Side-chain swaps in a nanobody against a bacterial antibiotic biosynthesis monooxygenase

Target monooxygenase: MDIYHVWCNLKPGVDDTEFADSAHAYLQHLCEEGSLANYRLTRRKLGLGHPNLPEWNILLEFEDMTQMDQAFSSVASRADPVESFHYAVNSKVQDVFFALYRDFPDAFRERGEERF

Starting nanobody: QVQLVETGGGLVQPGGSLRLSCTASGFTITDYWMRWVRQAPGKGLEWLSGIMGERGDTTYADSVKGRFTISRDNAKNTLYLQMNSLQPDDTAVYFCAALALIFFESVSPDDESSYWGQGTQVTVSS

Folding the sequences together gives this model.
Amino acid sequence: MDIYHVWCNLKPGVDDTEFADSAHAYLQHLCEEGSLANYRLTRRKLGLGHPNLPEWNILLEFEDMTQMDQAFSSVASRADPVESFHYAVNSKVQDVFFALYRDFPDAFRERGEERF
Amino acid sequence: QVQLVETGGGLVQPGGSLRLSCTASGFTITDYWMRWVRQAPGKGLEWLSGIMGERGDTTYADSVKGRFTISRDNAKNTLYLQMNSLQPDDTAVYFCAALALIFFESVSPDDESSYWGQGTQVTVSS
């Protein structure tokens, strides 16, 4: 699977449960339309972590890069209903950064074969 | 003004090769997930390959892996697709596309998160 990690903080004054409701609604909609396989919404526990890491870590699981491209293209279209779901989340967050990971080992890493 | 211009399409016989080019203006291709997508007659869009980041990390759909090679020339702000061993099923309009990986972020009203070229026709036929 291809795993998109998002880290973010909430904007000042944003209610954490309201954010969580909006994030679940957004990501569940993407799952229902088939552009997202699964997700996890997580929050830092005990304040434990590198001080530069934001409080929230959201994991987006895609079956492959085709599904990921579909999801990002849908959001990029700015078309409803996805745009309304996206706005409900992006209006609440700040300090966002991300990274794309994949399951390892994977089909591209075989013993004795070099990938260029 | 943002523009993506594809070139290099045409008619080729089965087993042949083509190299597509995509020149970008108005933005820097290393800031975006640059990818090639095709649309065969009567079918939806099929993602083929993408390249991202300073290192130019690449990825491929299984259907084209080993036959197609994505590359870029950052100095010319140009994306390439080398297509080898072409078959009739590769007949499609090929699009160069840029996508900002914005899932939880705001987009400035002045910026687009997605840019597309007009496409170039590739026909594989005897």

The site combined a largely hydrophobic pocket, lined by target Val6, Tyr26, Ile58, Leu60, Phe72 and Val75, with polar neighbours including Asp69, Arg78 and His86. The binder's CDR3 loop put Phe103 and Phe104 into the pocket, while its Trp33, Arg35 and Trp47 met the helix carrying target Met65 and Asp69. Numbering is sequential along each chain and follows no antibody scheme.

All structures and binding effects here, however believable, were computed rather than measured. Each mutant was made from the best design so far, called the template, and compared with it.

1. L101Y and E105S changed two CDR3 residues. Binder Leu101 had rested on target Phe72 and Phe98, while Glu105 had touched target Val96 and hydrogen-bonded through its backbone to His86 and Asn90. The predicted interface was worse than the template's. The mutant could not be placed reliably on the target, so no contacts explained the loss, and neither swap was kept.

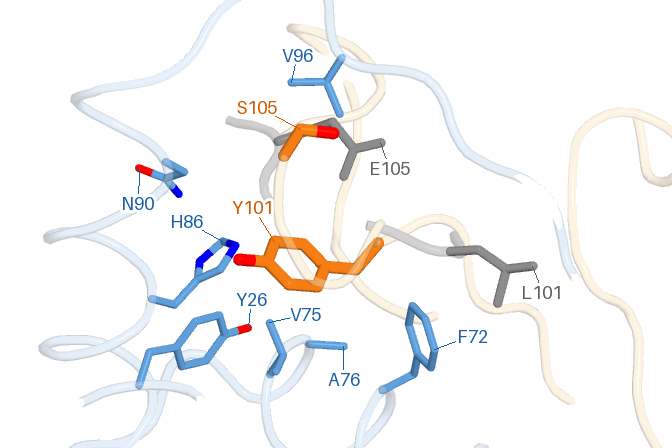
L101Y and E105S laid onto the earlier pose, with old side chains gray, new ones orange and target residues, including Phe72, His86 and Val96, blue. Throughout, dashed lines are the polar contacts of just the one model drawn; the text follows the consensus of the predictions, so the two can differ.

2. F103M was paired with S113L in CDR3. Binder Phe103 had lain against target Tyr26, Leu30, Leu60, Phe62, Ala71, Phe72 and Val75, and Ser113 had hydrogen-bonded to the backbone of target Ala76. The pair produced far tighter predicted binding and became the template. Met103 kept the backbone bonds to target Tyr26 and His86 but no longer reached Leu30 or Phe62. Leu113 traded the hydrogen bond for packing on target Ala76 and Arg78. Binder Val107 also met Arg78, while Glu105 lost its bond to target Asn90. A flexible pocket residue, added nonpolar contact at Arg78, or both may have helped.

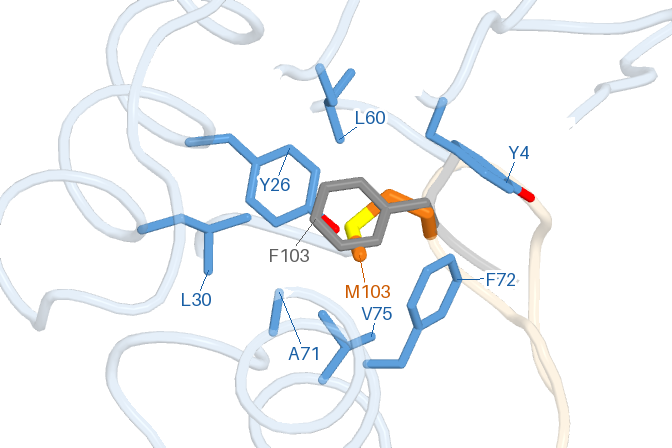
F103M among target Tyr26, Leu30, Leu60, Phe72 and Val75.

3. E105D shortened the binder acid lying on target Val96, and V107T added a hydroxyl where valine had met target Arg78. Predicted affinity was sharply reduced. Asp105 kept the glutamate's contacts, and Thr107 hydrogen-bonded to Arg78 instead of packing against it. A bond competing with water may have been a poor exchange, but the contacts hardly explained so large a loss.

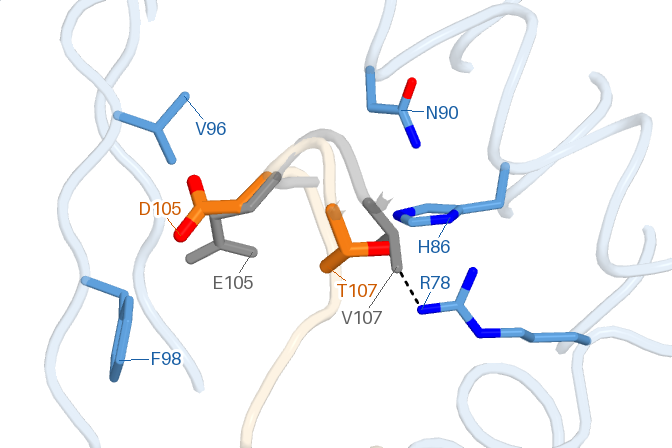
E105D and V107T with target Arg78, His86 and Val96.

4. E105N alone replaced binder Glu105, which had contacted target His86 and Val96, with a shorter, neutral residue. The mutant's computed affinity came out behind the template's. Asn105 still touched Val96 but lost the backbone bond to His86, suggesting that the side chain helped position the loop.

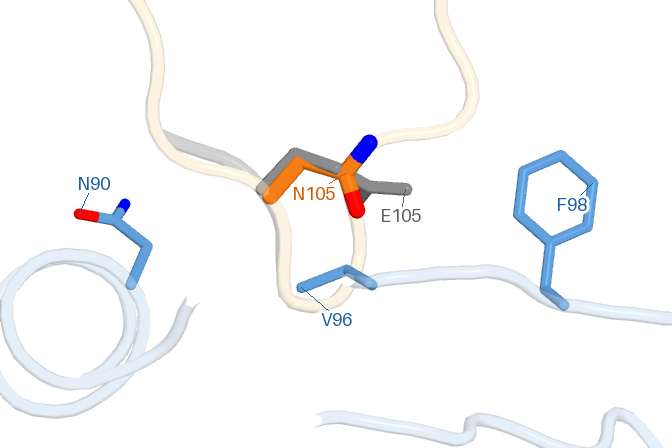
E105N beside target Asn90, Val96 and Phe98.

5. E105L put a hydrocarbon side chain at the same binder position, next to target His86 and Val96. The predicted consequence was greatly weakened binding. No dependable pose emerged, so the cause was uncertain, though the position appeared to need more than a nonpolar partner for Val96.

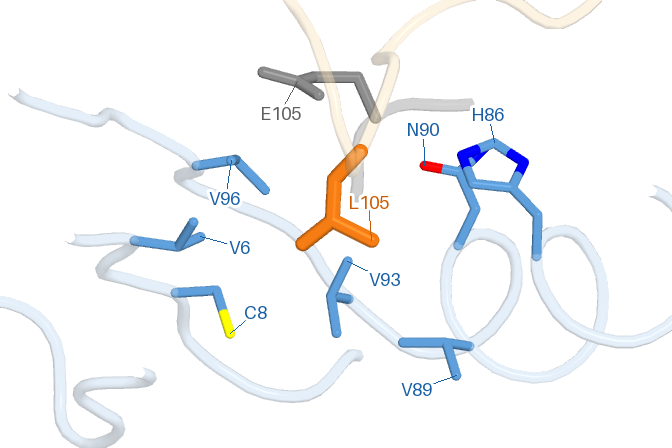
E105L with target His86, Val89, Asn90 and Val96.

6. W33F shrank the CDR1 ring that had covered target Met65 and Met68, and E105S trimmed the glutamate at target His86 and Val96. Put simply, the binder was predicted to stick less tightly. Phe33 retained only Met65, and the backbone of Ser105 bonded to target Asn90 instead of His86. Binder Val107 and Leu113 stopped packing against target Arg78. These losses apparently outweighed new backbone bonds to target Tyr4 and Arg78.

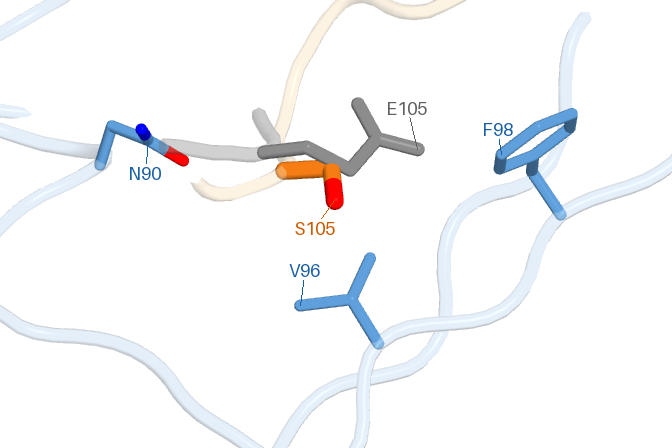
E105S near target Asn90, Val96 and Phe98.

7. T59S removed a methyl group from a CDR2 residue that had only grazed target Met65. The modelled interface was about as good as the template's, and Thr59 stayed. Ser59 settled against Met65, while binder Trp33 gained a hydrogen bond to target Asp69 and lost contact with Met68. These small shifts may have cancelled.

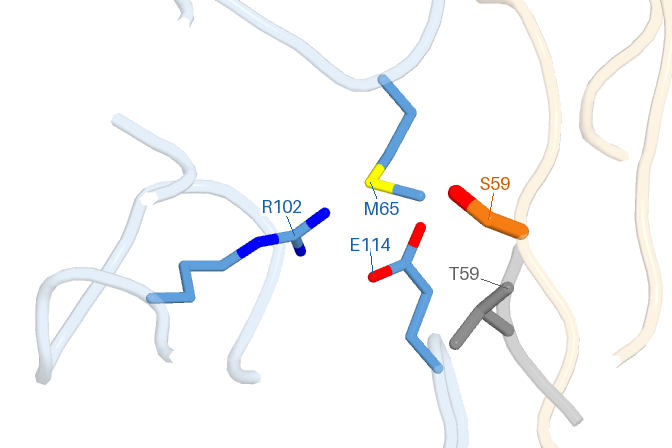
T59S with target Met65, Arg102 and Glu114.

8. M52Y placed an aromatic ring in CDR2, where binder Met52 had scarcely reached target Phe98. The swap produced tighter predicted binding and was carried forward. Tyr52 packed against Phe98, probably because a broad, rigid ring met the target's ring better than a flexible chain had.

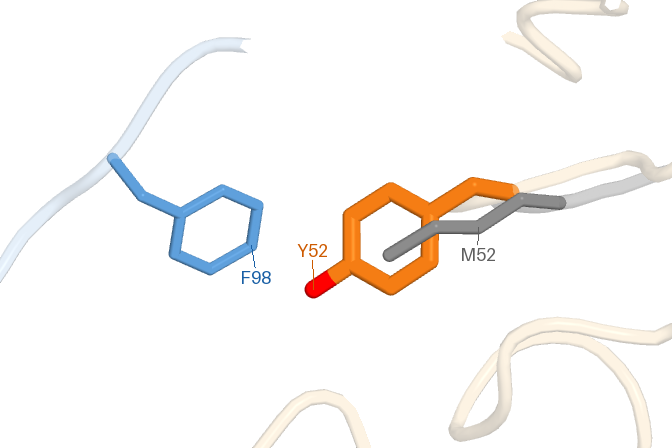
M52Y beside target Phe98.

9. I102V shortened a binder residue in faint contact with target Phe72, Val75 and His86, and M103F restored the ring where methionine had touched target Tyr26, Leu60, Ala71, Phe72 and Val75. Expected affinity was reduced. Val102 remained peripheral, while Phe103 gained target Leu27 and Leu30 but lost Val75. The ring may have fitted less comfortably despite its reach, although the valine could also have contributed.

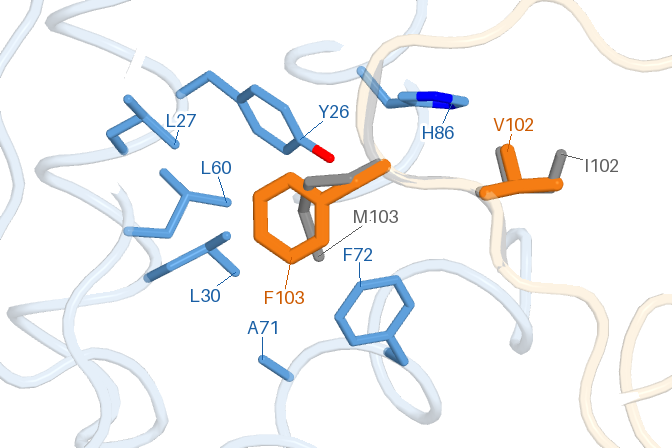
M103F and I102V with target Tyr26, Leu27, Leu30, Phe72 and His86.

10. Y52T removed the binder ring lying on target Phe98, and L99I moved the branch point of a CDR3 side chain lying on target Phe72. Computed affinity came out far behind the template's. Thr52 had no stable contact, while Ile99 added target Ala76. Binder Met103 lost its packing on target Tyr26, Glu105 its bond to His86, and Val107 its contact with Arg78. Both the missing ring and a shifted CDR3 were plausible causes.

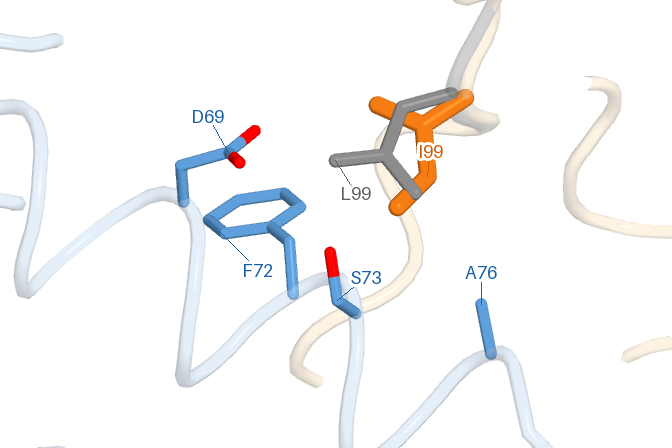
L99I with target Asp69, Phe72, Ser73 and Ala76.

11. Y52F took the hydroxyl off the ring facing target Phe98, and L113W enlarged the residue resting on target Ala76 and Arg78. The modelled consequence was much weaker binding. Phe52 kept its partner, while Trp113 spread onto target Val75 and His86. Binder Met103 stopped packing against target Tyr26 and Leu60, and Glu105 lost its His86 bond. The bulky indole may have displaced the loop, though a role for the hydroxyl was not excluded.

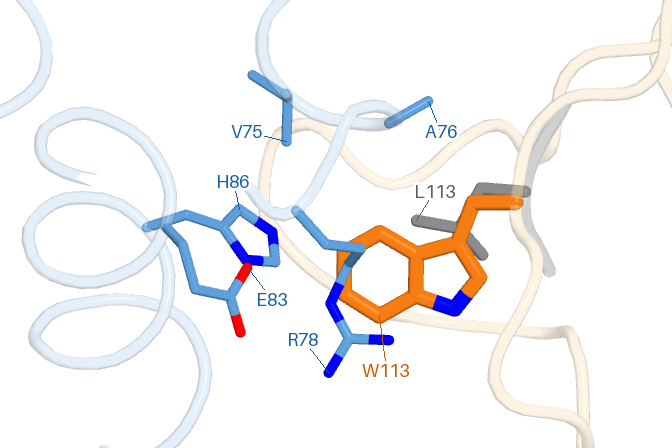
L113W among target Val75, Ala76, Arg78 and His86.

12. F104L changed the binder ring held by target Val6, Tyr26, Leu27, Ile58 and Val89, and E105H changed its neighbour at target His86 and Val96. In short, the binder was expected to hold far less tightly. Leu104 lost Leu27, and His105 exchanged the glutamate's contacts for a backbone bond to target Asn90. Binder Val107 also left target Arg78. An underfilled pocket and an altered loop could each have mattered.

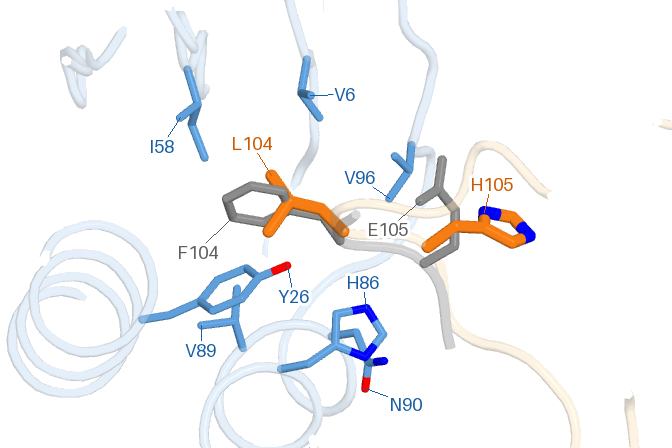
F104L and E105H with target Val6, Tyr26, Ile58, His86 and Asn90.

13. L99Y enlarged the binder residue on target Phe72, and P109L replaced a CDR3 proline that had brushed target Arg78. The predicted interface was far worse than the template's. Tyr99 added target Asp69, Ser73 and Ala76, with a hydrogen bond to Ser73, and the backbone of Leu109 bonded to Arg78. However, binder Met103 lost its packing on target Tyr26 and Leu60, and Glu105 its His86 bond. Gains at the rim seemed to come at the pocket's expense.

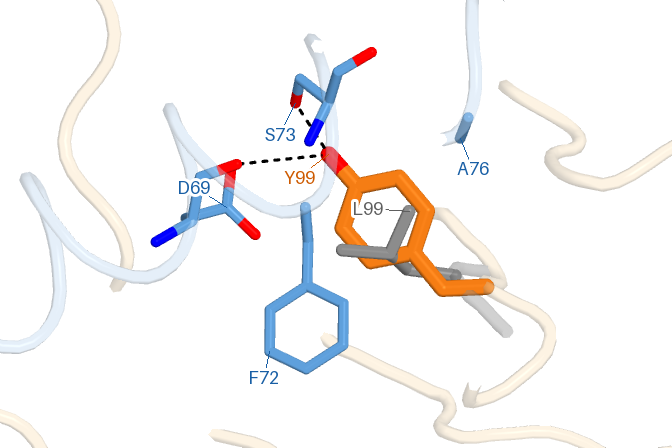
L99Y with target Asp69, Phe72, Ser73 and Ala76.

14. L99M put an unbranched chain where binder Leu99 had met target Phe72, and S114Q lengthened a CDR3 residue only just touching target Ala76. Predicted affinity came out ahead, and this mutant became the template. Met99 spanned target Phe72, Ser73 and Ala76, while Gln114 lay against Ala76 and hydrogen-bonded to its backbone. Binder Glu105 gained target Phe98, and binder Asp62 lost target Phe108. The longer chains probably covered more of the helix without disturbing the pocket, though their shares were not separated.

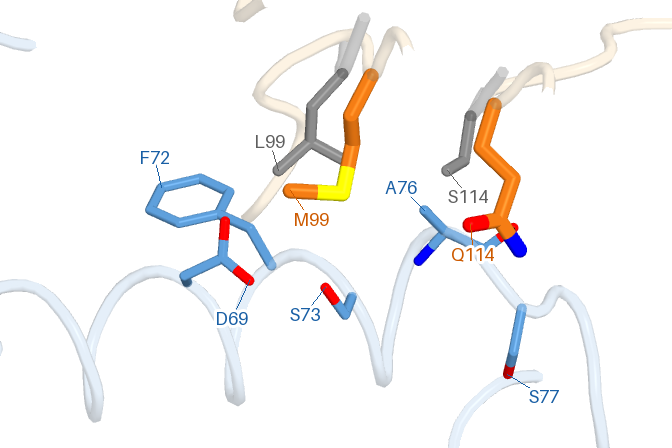
L99M and S114Q along target Phe72, Ser73, Ala76 and Ser77.

15. D111P replaced a CDR3 aspartate whose backbone had hydrogen-bonded to target Arg78. Computed affinity was greatly reduced. Pro111 kept that bond, but binder Ser108 lost its own to Arg78, while Ser106 gained contact with target Asn90. Proline may have constrained the loop awkwardly, and removing a negative charge near arginine may have added to the cost.

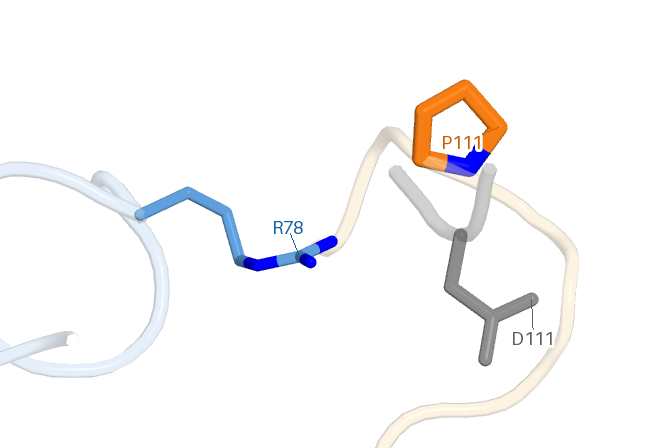
D111P beside target Arg78.

16. M103F again exchanged the methionine among target Tyr26, Leu60 and Phe72, this time with D111E, which lengthened the acid at target Arg78. The expected consequence was weakened binding. Phe103 kept the methionine's contacts and added target Leu30, and Glu111 kept the backbone bond. Binder Phe104 gained target Phe19, while Glu105 lost target Phe98. The contacts offered no clear explanation, although the result was consistent with a preference for methionine.

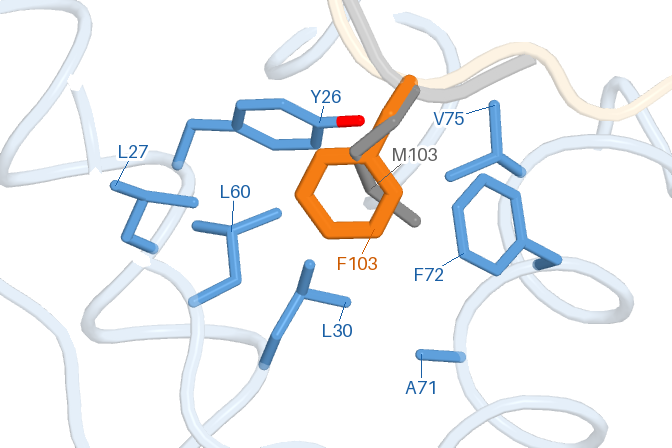
M103F among target Tyr26, Leu30, Leu60, Phe72 and Val75.

17. M103E put an acid where binder Met103 had occupied the pocket, and V107Q put an amide where Val107 had leaned on target Arg78. Put simply, the binder was predicted to stick far less tightly. No trustworthy pose was obtained. Burying a charge among hydrophobic residues was a likely penalty, but it could not be separated from the effect of Gln107.

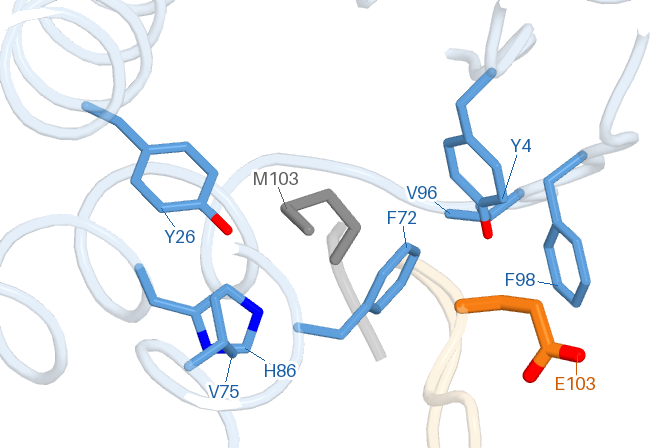
M103E laid onto the earlier pose, with target Tyr26, Phe72, Val75 and His86.

18. M103V shortened the same pocket residue, and L113F put a ring where leucine had touched target Ala76 and Arg78. The computed interface was far worse than the template's. Val103 kept its backbone bonds but lost target Leu60, Ala71 and Val75, while Phe113 picked up Val75. Binder Val107 and Ser108 let go of Arg78, and Glu105 switched from target His86 to Asn90. Too little reach in the pocket and too much bulk beside it were both possible.

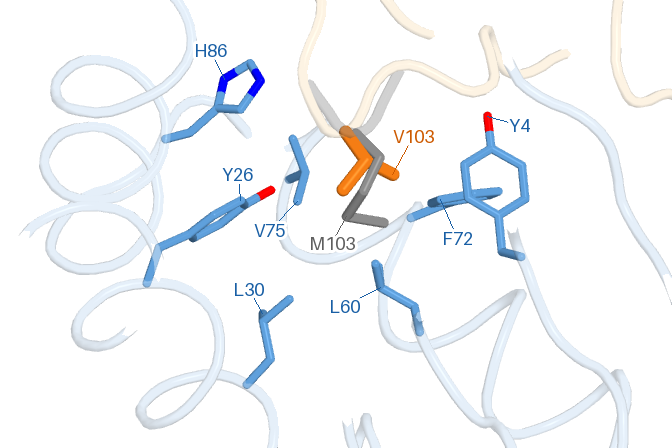
M103V with target Tyr26, Leu60, Phe72, Val75 and His86.

The best design was mutant 14, which carried M52Y, L99M, F103M, S113L and S114Q. It was predicted to bind far better than the start, with a confidently modelled interface.

Final nanobody: QVQLVETGGGLVQPGGSLRLSCTASGFTITDYWMRWVRQAPGKGLEWLSGIYGERGDTTYADSVKGRFTISRDNAKNTLYLQMNSLQPDDTAVYFCAAMALIMFESVSPDDELQYWGQGTQVTVSS

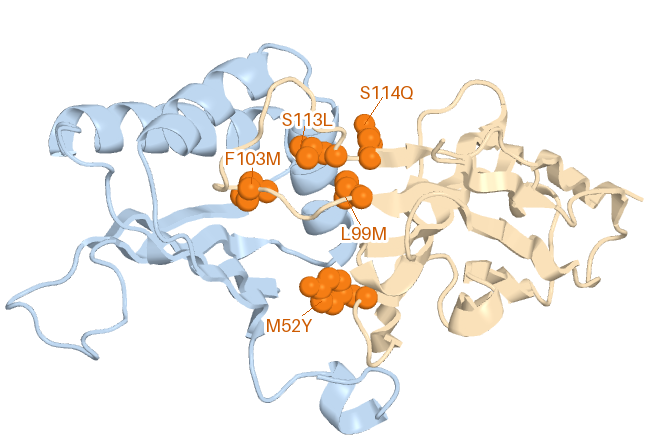
The whole final complex, with the target pale blue, the binder pale orange and side chains that differ from the start as orange spheres.

The predictions favored a binder whose CDR3 filled the hydrophobic pocket with a long, flexible Met103 and an aromatic Phe104, with its backbone bonded to target Tyr26 and His86. Glutamate was preferred at binder position 105, where every mutant that replaced it fared worse. Around the pocket, they favored Tyr52 against target Phe98, Met99 and Gln114 along the helix bearing target Ala76, and the moderate aliphatic chains of Val107 and Leu113, together with Asp111, at target Arg78. Binder Trp33, Arg35 and Trp47 held target Asp69 through hydrogen bonds and a salt bridge. Of these preferences, only those at 52, 105 and 111 rested on single swaps.

The predictions disfavored proline at binder position 111 and, less certainly, charged or short residues at 103 and aromatic bulk at 99 or 113. Extra contacts at the rim were favored only when the loop stayed seated against target Tyr26, Leu60 and His86.